# Mutating a minibinder against Oxidation resistance protein 1

The target is Oxidation resistance protein 1 from Eremothecium gossypii.

Target sequence: MDGWRSRFKRLHRTLSVGEEQCTPAIKLNSPDATLQTEACAPEDEGGLPPVQLCGYLSSTRDRLLTAELCAELRPLMPSRIQLYTKWCLLYSLEQHGASLHSLYEHVRPEEPAKARVGYLLIMRDRRGGLFGAYANEPFRPTESRRYSGNGECFLWSADLHPMLRLRAYPYTGLNEFCIYCTSGFLSMGAGSGHYGLWCDEGLVHGVSERSPTFGNDALSREGPRFHIVALEVWRVG

Starting binder: MKAKLYEFIFYKDGEQIGAKPEIMLPNKKSLIFSAIRLANQRKADEVRIKTYEAEADIEDFLQ

Here is the predicted structure of the unmutated complex.
Amino acid sequence: MDGWRSRFKRLHRTLSVGEEQCTPAIKLNSPDATLQTEACAPEDEGGLPPVQLCGYLSSTRDRLLTAELCAELRPLMPSRIQLYTKWCLLYSLEQHGASLHSLYEHVRPEEPAKARVGYLLIMRDRRGGLFGAYANEPFRPTESRRYSGNGECFLWSADLHPMLRLRAYPYTGLNEFCIYCTSGFLSMGAGSGHYGLWCDEGLVHGVSERSPTFGNDALSREGPRFHIVALEVWRVG
Amino acid sequence: MKAKLYEFIFYKDGEQIGAKPEIMLPNKKSLIFSAIRLANQRKADEVRIKTYEAEADIEDFLQ
């Protein structure tokens, strides 16, 4: 007997147990290993309240996060994170200035948190492409050569025409190089001489290439190197 | 909010190499994305999802 069935039986007092069902197999060595979504997908029956966005000033003109984007990203986050209905802007280029140092200061947690929260990085490039990452740990510089984050991290890109379509690149398990930040750059995903997503100190230039960590395509339509026109970091939780 | 019990079952070369129960909200995108991520972490080449007709308040099972 599987150990989890014993744990489930101990919890049966809070559950109504019914008939089991099995879905068709998902093959991982196919082109379907990435997830693409549409903004108008009718199958969302989770029953969660809409996300409330907090932190944009009334004067802020360049806003990257929308209700539609929230609806596409939220289901990809861990179940515990999906329960948060209030997402808070921690940093934006428009509101806080273009500096990685400023980003790190605004993203830093005030205290060691008991609750686990998530972080959403959103960028727009010179061609109007929208893409970024989800991180289970804050972006913080380190003097060591240690990576942070775990397999809950993912990269994503969005196509806006004719409608919002999200492509998400889950952790592959091929290495553990999820998050690596220094005073000189911020990155997610690494290996084979490439970064999955990389931003320079001035938050002006970025790099995105296929990484073993996330199996991503280049996230920017500008190619492997791109210009950062707008950037936001959100706390989910 | 009502969650369901799911079981992700991982295979490699036709043989089961593991299983992981999860209590999650019933959302197809969440299930597929989680299945892919968890299978990757386990080096599986195939994953299947069993759904149990069990409901719970998801907050009772989160840390």
């Amino acid at each position: 007997m599987d150990g989890w069935r014993s744990r489930f039986k101990r919890l049966h007092r809070t559950l109504s147990v019914g008939e089991e069902q099995c879905t068709p197999a998902i093959k991982l060595n196919s082109p379907d290993a990435t997830l693409q979504t549409e903004a108008c997908a009718p199958e969302d029956e989770g029953g969660l309240p809409p996300v409330q966005l907090c932190g944009y000033l009334s004067s802020t003109r360049d806003r990257l996060l929308t209700a539609e984007l929230c609806a596409e990203l939220r289901p990809l986050m861990p179940s515990r994170i999906q329960l948060y209905t209030k997402w808070c802007l921690l940093y934006s280029l428009e509101q806080h200035g273009a500096s990685l140092h400023s980003l790190y200061e605004h993203v830093r947690p005030e205290e060691p948190a008991k609750a686990r929260v998530g972080y959403l990085l959103i960028m727009r490039d010179r061609r109007g492409g929208l893409f970024g990452a989800y991180a289970n740990e804050p972006f913080r510089p380190t003097e060591s050569r240690r990576y942070s984050g775990n397999g809950e991290c993912f990269l994503w890109s969005a196509d806006l025409h004719p409608m919002l379509r999200l492509r998400a690149y889950p952790y592959t398990g091929l290495n553990e190089f999820c998050i690596y930040c220094t005073s000189g750059f911020l990155s997610m995903g690494a290996g084979s001489g490439h970064y999955g997503l990389w931003c320079d100190e001035g938050l002006v230039h970025g790099v995105s290439e296929r990484s073993p960590t996330f199996g991503n395509d280049a996230l920017s339509r500008e190619g492997p190197r791109f210009h950062i026109v707008a950037l936001e970091v959100w706390r989910v939780g | 909010m009502k969650a369901k019990l799911y079981e992700f079952i991982f295979y490699k070369d036709g043989e089961q190499i593991g299983a992981k129960p999860e209590i999650m909200l019933p959302n197809k995108k969440s299930l597929i994305f989680s299945a892919i991520r968890l299978a990757n972490q386990r080096k599986a080449d195939e994953v299947r999802i069993k759904t149990y007709e069990a409901e719970a308040d998801i907050e009772d099972f989160l840390q």

All structures and binding changes here are computed predictions for each variant, not measurements.

1. Problem: Binder Met1 sits in a loop against target Leu48 and Leu83. What does M1P do? Solution: Predicted binding is slightly stronger, making this the running best. Pro1 keeps only the Leu48 contact, while binder Asp60 gains a backbone hydrogen bond to target Arg7. Proline's rigid ring may steady the terminus.

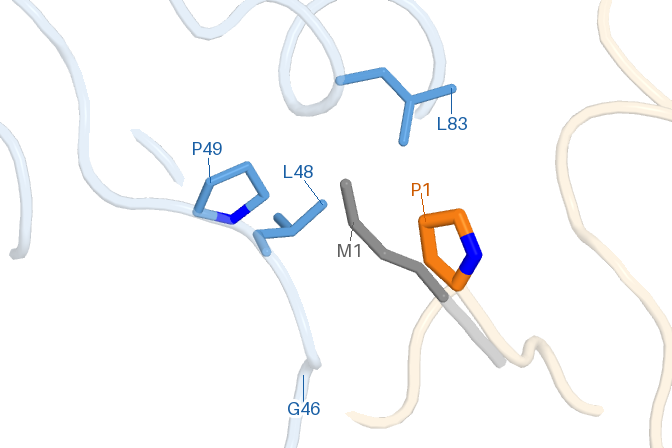
M1P near target Gly46, Leu48, Pro49 and Leu83, with the old side chain gray, the new one orange and target residues blue. Only one of the repeated predictions is pictured each time, with dashes for its possible hydrogen bonds; only those that persist from model to model count as bonds in the text.

2. Problem: Binder loop residue Ala56 touches target Leu11. How does A56W fare? Solution: It is predicted to be neutral and is left behind. The binder docks differently and Trp56 finds no lasting partner, so its bulk apparently adds nothing.

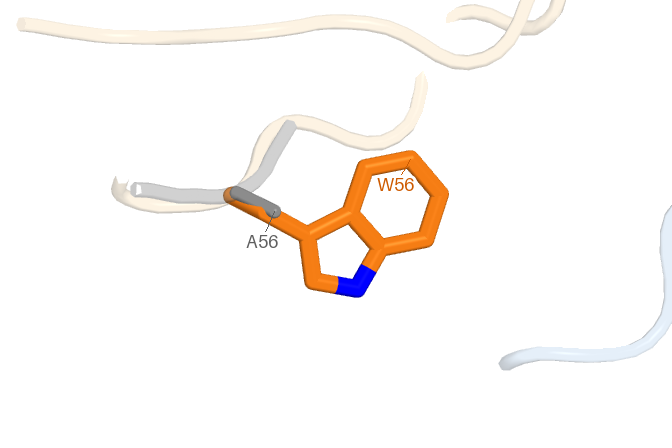
A56W, with the old binder overlaid on the new pose.

3. Problem: On the binder's strands, Pro21 touches target Trp4, Glu53 lies near the similarly charged target Glu19, and Ala54 touches target Phe8. Helical binder Ile58 meets target Leu83. What about P21A, E53D, A54I and I58L together? Solution: The set is predicted to be slightly beneficial and becomes the running best. Ala21 keeps Trp4, Asp53 neighbors target Glu20, Ile54 reaches target Leu15, and Leu58 adds target Ser79. Fuller packing may help, though no mutation can be credited alone.

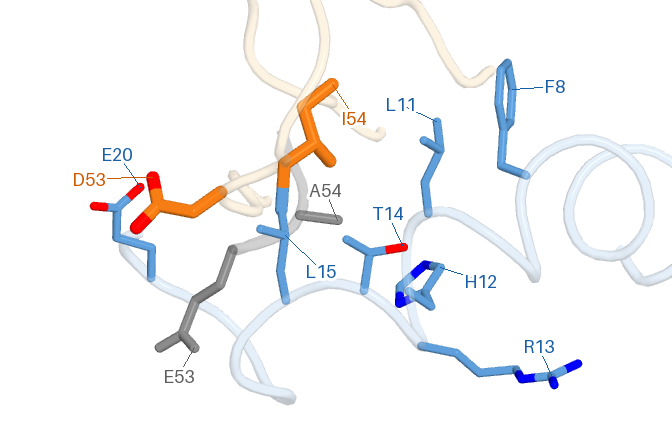
E53D and A54I among target residues including Phe8, Leu15 and Glu20.

4. Problem: Phe33, on the binder's first helix, nestles among target Leu35, Leu76, Phe154, Ala168 and Pro170. What follows from F33M? Solution: Predicted binding is weaker, so Phe33 stays. In a different pose, Met33 loses Leu35 and Ala168 and picks up target Leu15. A flexible chain probably fills this hydrophobic pocket less well than a phenyl ring.

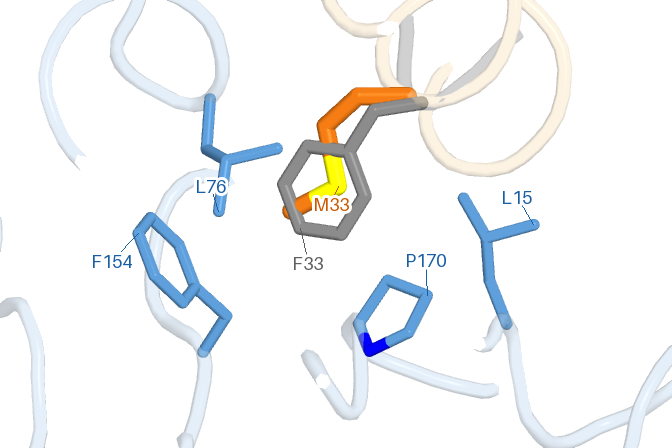
F33M with target Leu15, Leu76, Phe154 and Pro170, the old binder overlaid on the new pose.

5. Problem: Ala21, on the binder's second strand, touches target Trp4. What is the effect of A21L? Solution: Predicted binding hardly moves, and alanine remains. Leu21 meets target Phe8 while binder Ile23 switches from Phe8 to Trp4, which looks like an even trade.

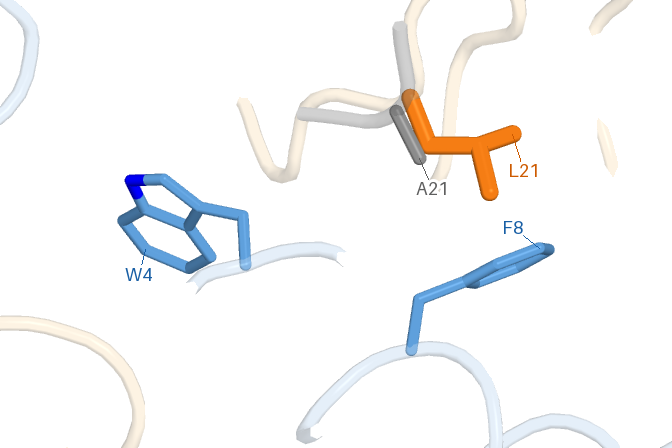
A21L beside target Trp4 and Phe8.

6. Problem: Binder Phe33 occupies the hydrophobic pocket around target Phe154. What happens with F33Q? Solution: The mutation is predicted to be strongly deleterious and is dropped. Of the pocket contacts, Gln33 retains only target Leu76. A polar amide likely pays to shed water here and gets little back.

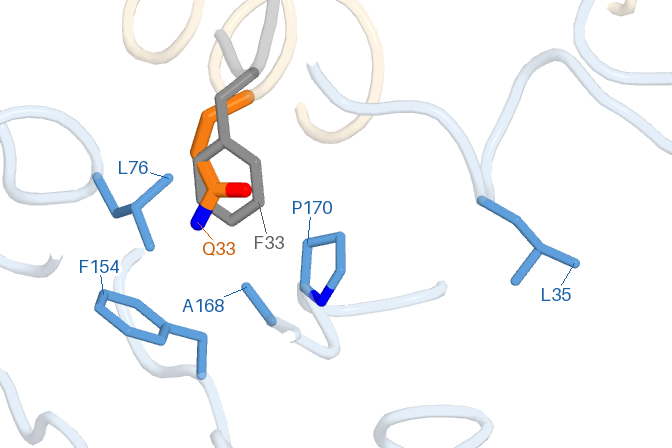
F33Q with target Leu35, Leu76, Phe154, Ala168 and Pro170.

7. Problem: Leu5, on the binder's first strand, rests on target Phe8. Does L5Y matter? Solution: The prediction is neutral, so the running best stands. Tyr5 rests on the same ring, suggesting that either side chain can cover it.

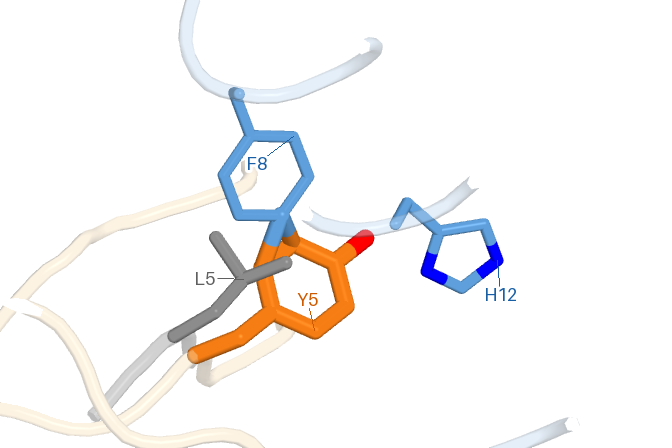
L5Y near target Phe8 and His12.

8. Problem: Binder Asn40 hydrogen-bonds to target Tyr171's backbone and touches target Thr172. Binder Pro1 and Leu58 share target Leu83, and binder Ile54 meets target Leu15. What do P1M, N40R, I54V and L58E do? Solution: Predicted binding is about the same, and none is kept. Arg40 lies against target Pro170 without the hydrogen bond, and Glu58 loses target Ser79. The Leu83 and Leu15 contacts survive, although individual effects may be canceling.

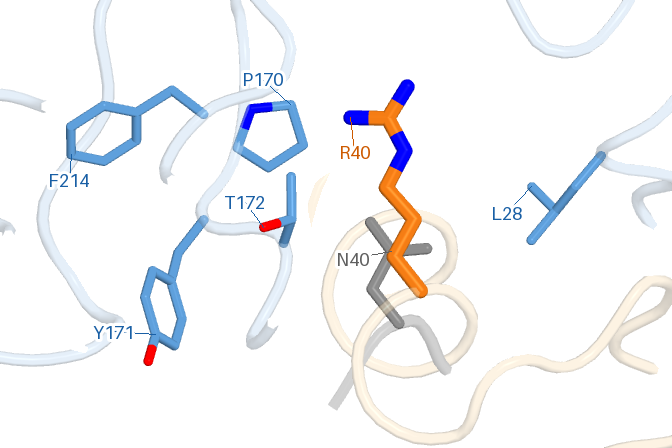
N40R with target Leu28, Pro170, Tyr171, Thr172 and Phe214.

9. Problem: Ile32, on the binder's first helix, just grazes target Leu35. How about I32M? Solution: This design is predicted to be neutral and is set aside. Met32 leans on target Ile26, perhaps merely exchanging one hydrophobic neighbor for another.

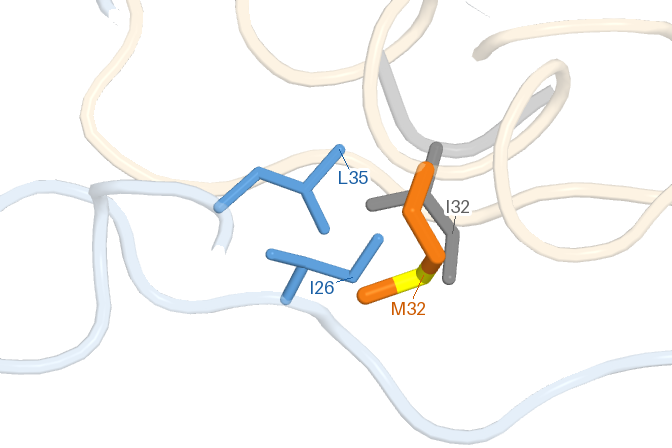
I32M beside target Ile26 and Leu35.

10. Problem: Binder Glu7 touches target Trp4, Phe33 fills its pocket, Ala35 brushes target Ile26, and Asp53 neighbors target Glu20. What comes of E7L, F33W, A35F and D53Y? Solution: Predicted binding is far weaker, and the set is discarded. Leu7 keeps Trp4, Trp33 hydrogen-bonds to target Leu76's backbone, Phe35 reaches target Ile26, Leu28 and Thr37, and Tyr53 hydrogen-bonds to target Gly18 and Glu20. These contacts do not explain the drop, but the pose shifts, possibly to accommodate the larger rings.

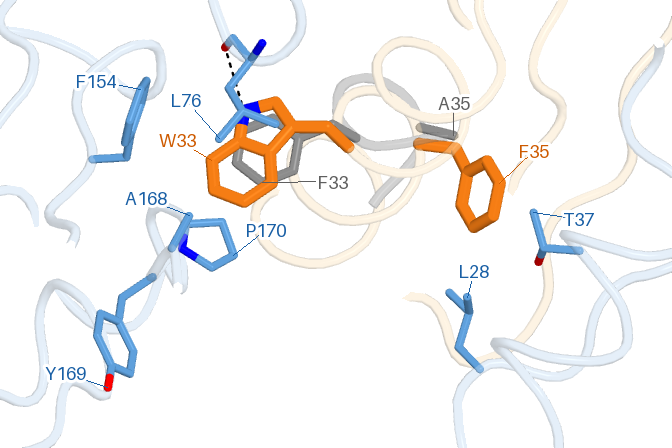
F33W and A35F among target residues including Leu28, Thr37, Leu76 and Phe154.

11. Problem: Met24, on the binder's second strand, makes only glancing contact with target Ser79. What does M24L change? Solution: It is predicted to be deleterious, so methionine stays. Leu24 is equally peripheral, but binder Asn40 loses its hydrogen bond to target Tyr171, and binder Lys50 its salt bridge to target Glu19. The cause may be indirect.

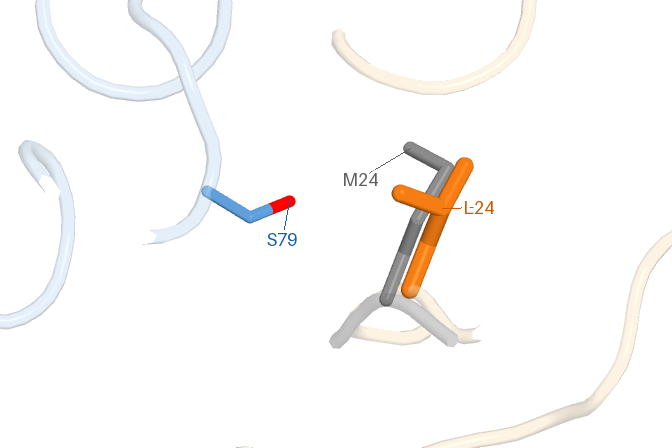
M24L near target Ser79.

12. Problem: Binder Glu7 touches target Trp4, Ile49 pairs backbones with target Thr23, Glu59 touches target Leu83, and Gln63 has no regular partner. How do E7V, I49Y, E59L and Q63F perform? Solution: Together they weaken predicted binding and are dropped. The binder shifts, Val7 and Leu59 disengage, and Phe63 only skims target Arg7. Tyr49 meets target Pro24 without the backbone pairing. Any of these losses could contribute.

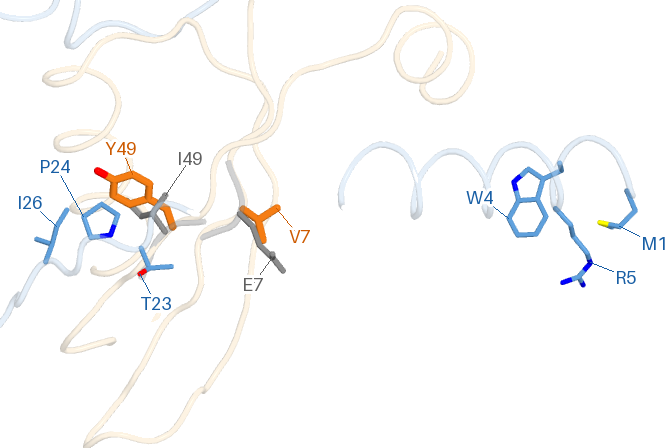
I49Y and E7V with target residues including Trp4, Thr23 and Pro24.

13. Problem: Binder Ser30, on the first helix, hydrogen-bonds to target Pro75 and Gln82. Binder Glu7 and Ile54 touch target Trp4 and Leu15 respectively, and binder Ala19 grazes target Met1. What about E7R, A19I, S30E and I54F? Solution: The combination is predicted to be strongly deleterious and is not kept. Arg7 forms a salt bridge with target Glu20, Glu30 adds hydrogen bonds to target Ser79, Phe54 moves to target Leu11 and Thr14, and Ile19 has no stable contact. The accompanying shift in pose may cost more than the new bonds return.

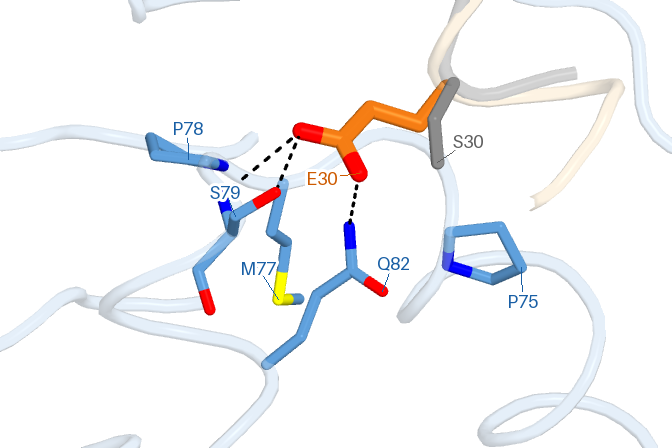
S30E with target residues including Pro75, Ser79 and Gln82.

14. Problem: Phe61, on the binder's second helix, lies against target Leu11. What does F61Y bring? Solution: Predicted binding is essentially unchanged, and Phe61 remains. Tyr61 keeps Leu11 and adds target Arg10, so the hydroxyl seems tolerated without being useful.

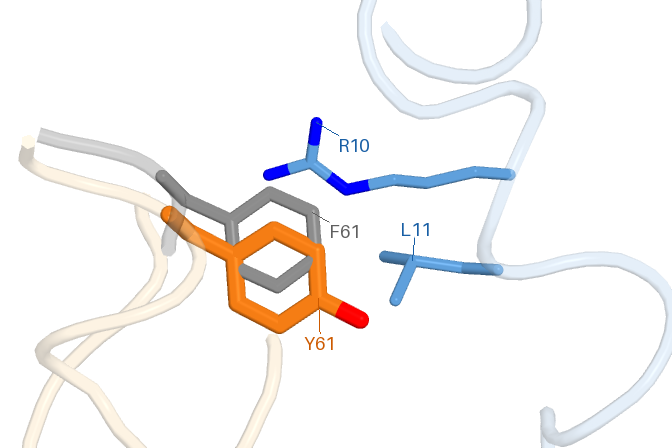
F61Y beside target Arg10 and Leu11.

15. Problem: Ile49, on the binder's third strand, shares a backbone hydrogen bond with target Thr23. How does I49H compare? Solution: A neutral prediction leaves the running best in place. His49 touches and hydrogen-bonds to Thr23, which may compensate for the lost backbone pairing.

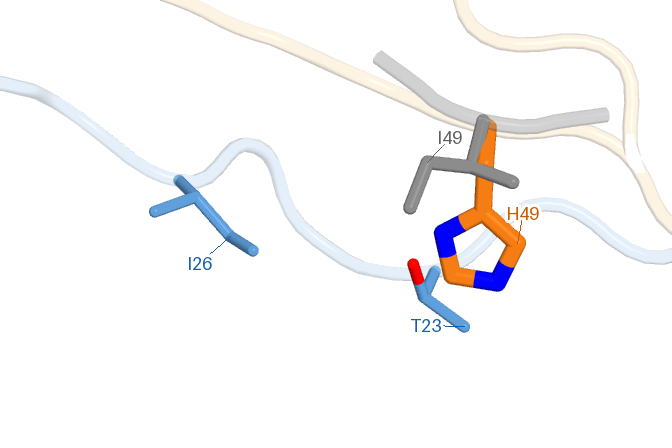
I49H near target Thr23 and Ile26.

16. Problem: Binder Pro1 and Leu58 touch target Leu83, Lys50 forms a salt bridge with target Glu19, and Phe61 meets target Leu11. What results from P1M, K50R, L58P and F61L? Solution: Predicted binding is slightly weaker, so none carries forward. Met1 keeps Leu83, Arg50 loses the bridge, Pro58 disengages, and Leu61 turns to target Arg80 and Leu83. Proline may disturb the second helix, but its effect is not isolated.

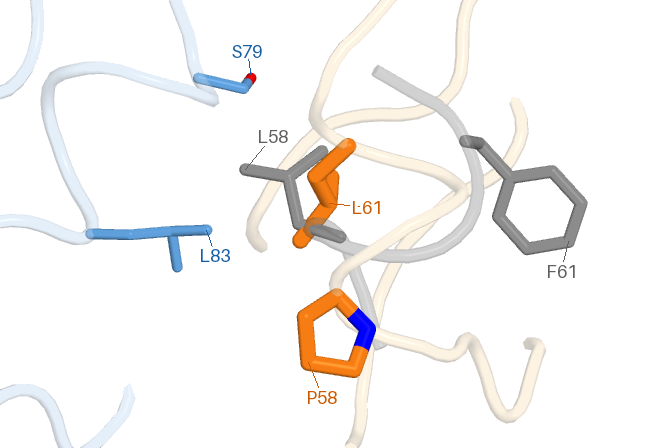
F61L and L58P with target Ser79 and Leu83, the old binder overlaid on the new pose.

17. Problem: Asn40, on the binder's first helix, hydrogen-bonds to target Tyr171's backbone and touches target Thr172. What does N40K do? Solution: It is predicted to be beneficial and joins the running best. Lys40 keeps Thr172, touches target Asp32 and hydrogen-bonds to the backbones of target Pro31 and Ala33. Its slender chain and terminal amine probably suit these loop carbonyls, which neither asparagine nor the earlier arginine engages.

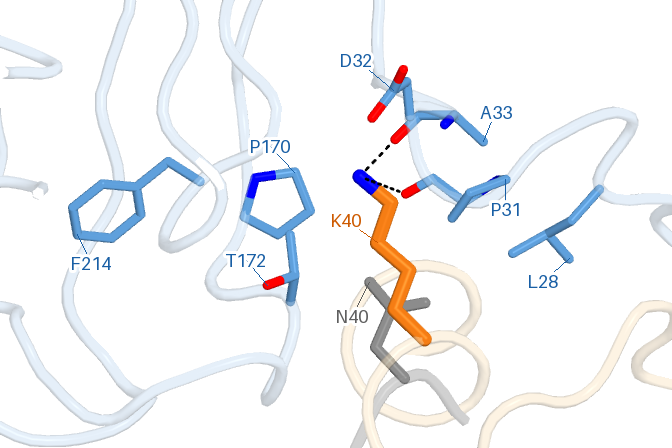
N40K among target residues including Pro31, Asp32, Ala33 and Thr172.

18. Problem: Binder Pro1 now touches target Leu83. What happens with P1M alone? Solution: Predicted binding is weaker, so proline stays. Met1 reaches both target Leu48 and Leu83, so its own contacts do not explain the result. As in the first design, rigidity may matter more.

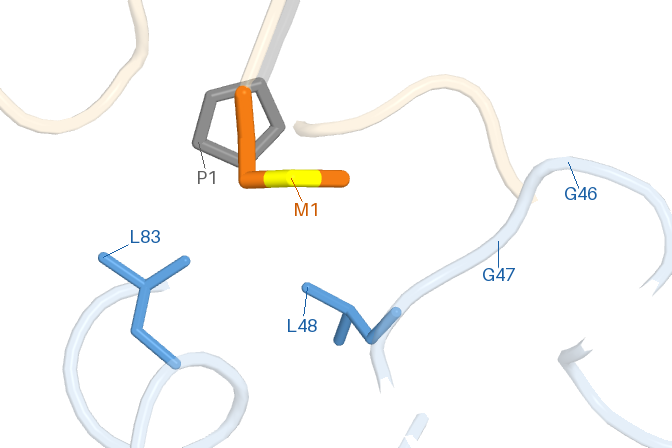
P1M near target Gly46, Gly47, Leu48 and Leu83.

19. Problem: Ile36, on the binder's first helix, contacts target Ala33 and Leu35. How does I36T fare? Solution: The mutation is predicted to be neutral and is not adopted. Thr36 settles against target Leu28 instead, suggesting room for a smaller, more polar residue.

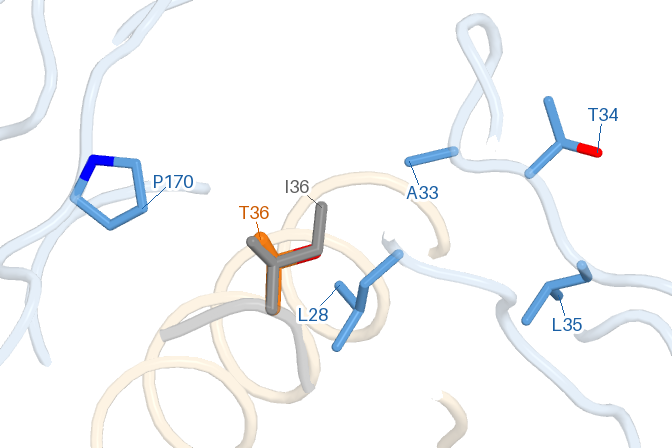
I36T with target residues including Leu28, Ala33 and Leu35.

The overall best is design 17, carrying M1P, P21A, N40K, E53D, A54I and I58L. Its predicted binding is far stronger than the starting binder's, and its interface is modeled with confidence.

Final binder: PKAKLYEFIFYKDGEQIGAKAEIMLPNKKSLIFSAIRLAKQRKADEVRIKTYDIEADLEDFLQ

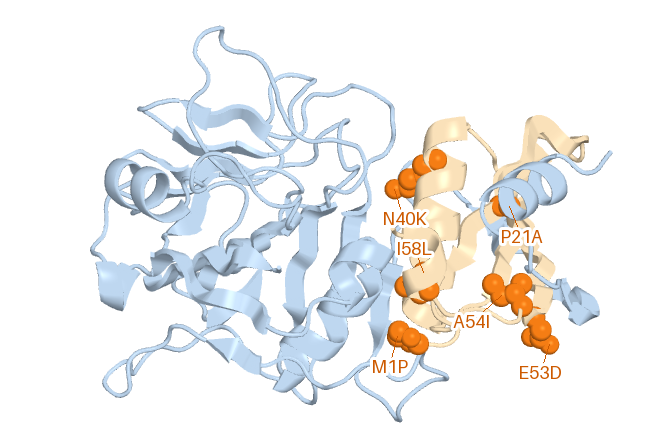
The final complex, with the target pale blue, the binder pale orange and side chains that differ from the start as orange spheres.

So what does this target want? The predictions favor phenylalanine at binder position 33, in the pocket formed by target Leu35, Leu76, Phe154, Ala168 and Pro170. They also favor lysine at binder position 40, bonding to the target's Pro31 to Ala33 loop, along with proline at position 1 and methionine over leucine at 24.

Around these, the modeled binder pairs its third strand with the target's backbone between Gly18 and Leu28. Hydrophobic binder Ile54 and Leu58 cover target Leu15 and Leu83, though their slight predicted benefit belongs to a group of mutations. Binder positions 5, 21, 32, 36, 49, 56 and 61 each tolerate the single substitution tried.

The predictions argue against a flexible or polar replacement for binder Phe33, and against bundles of bulky mutations that shift the pose, even when those add contacts.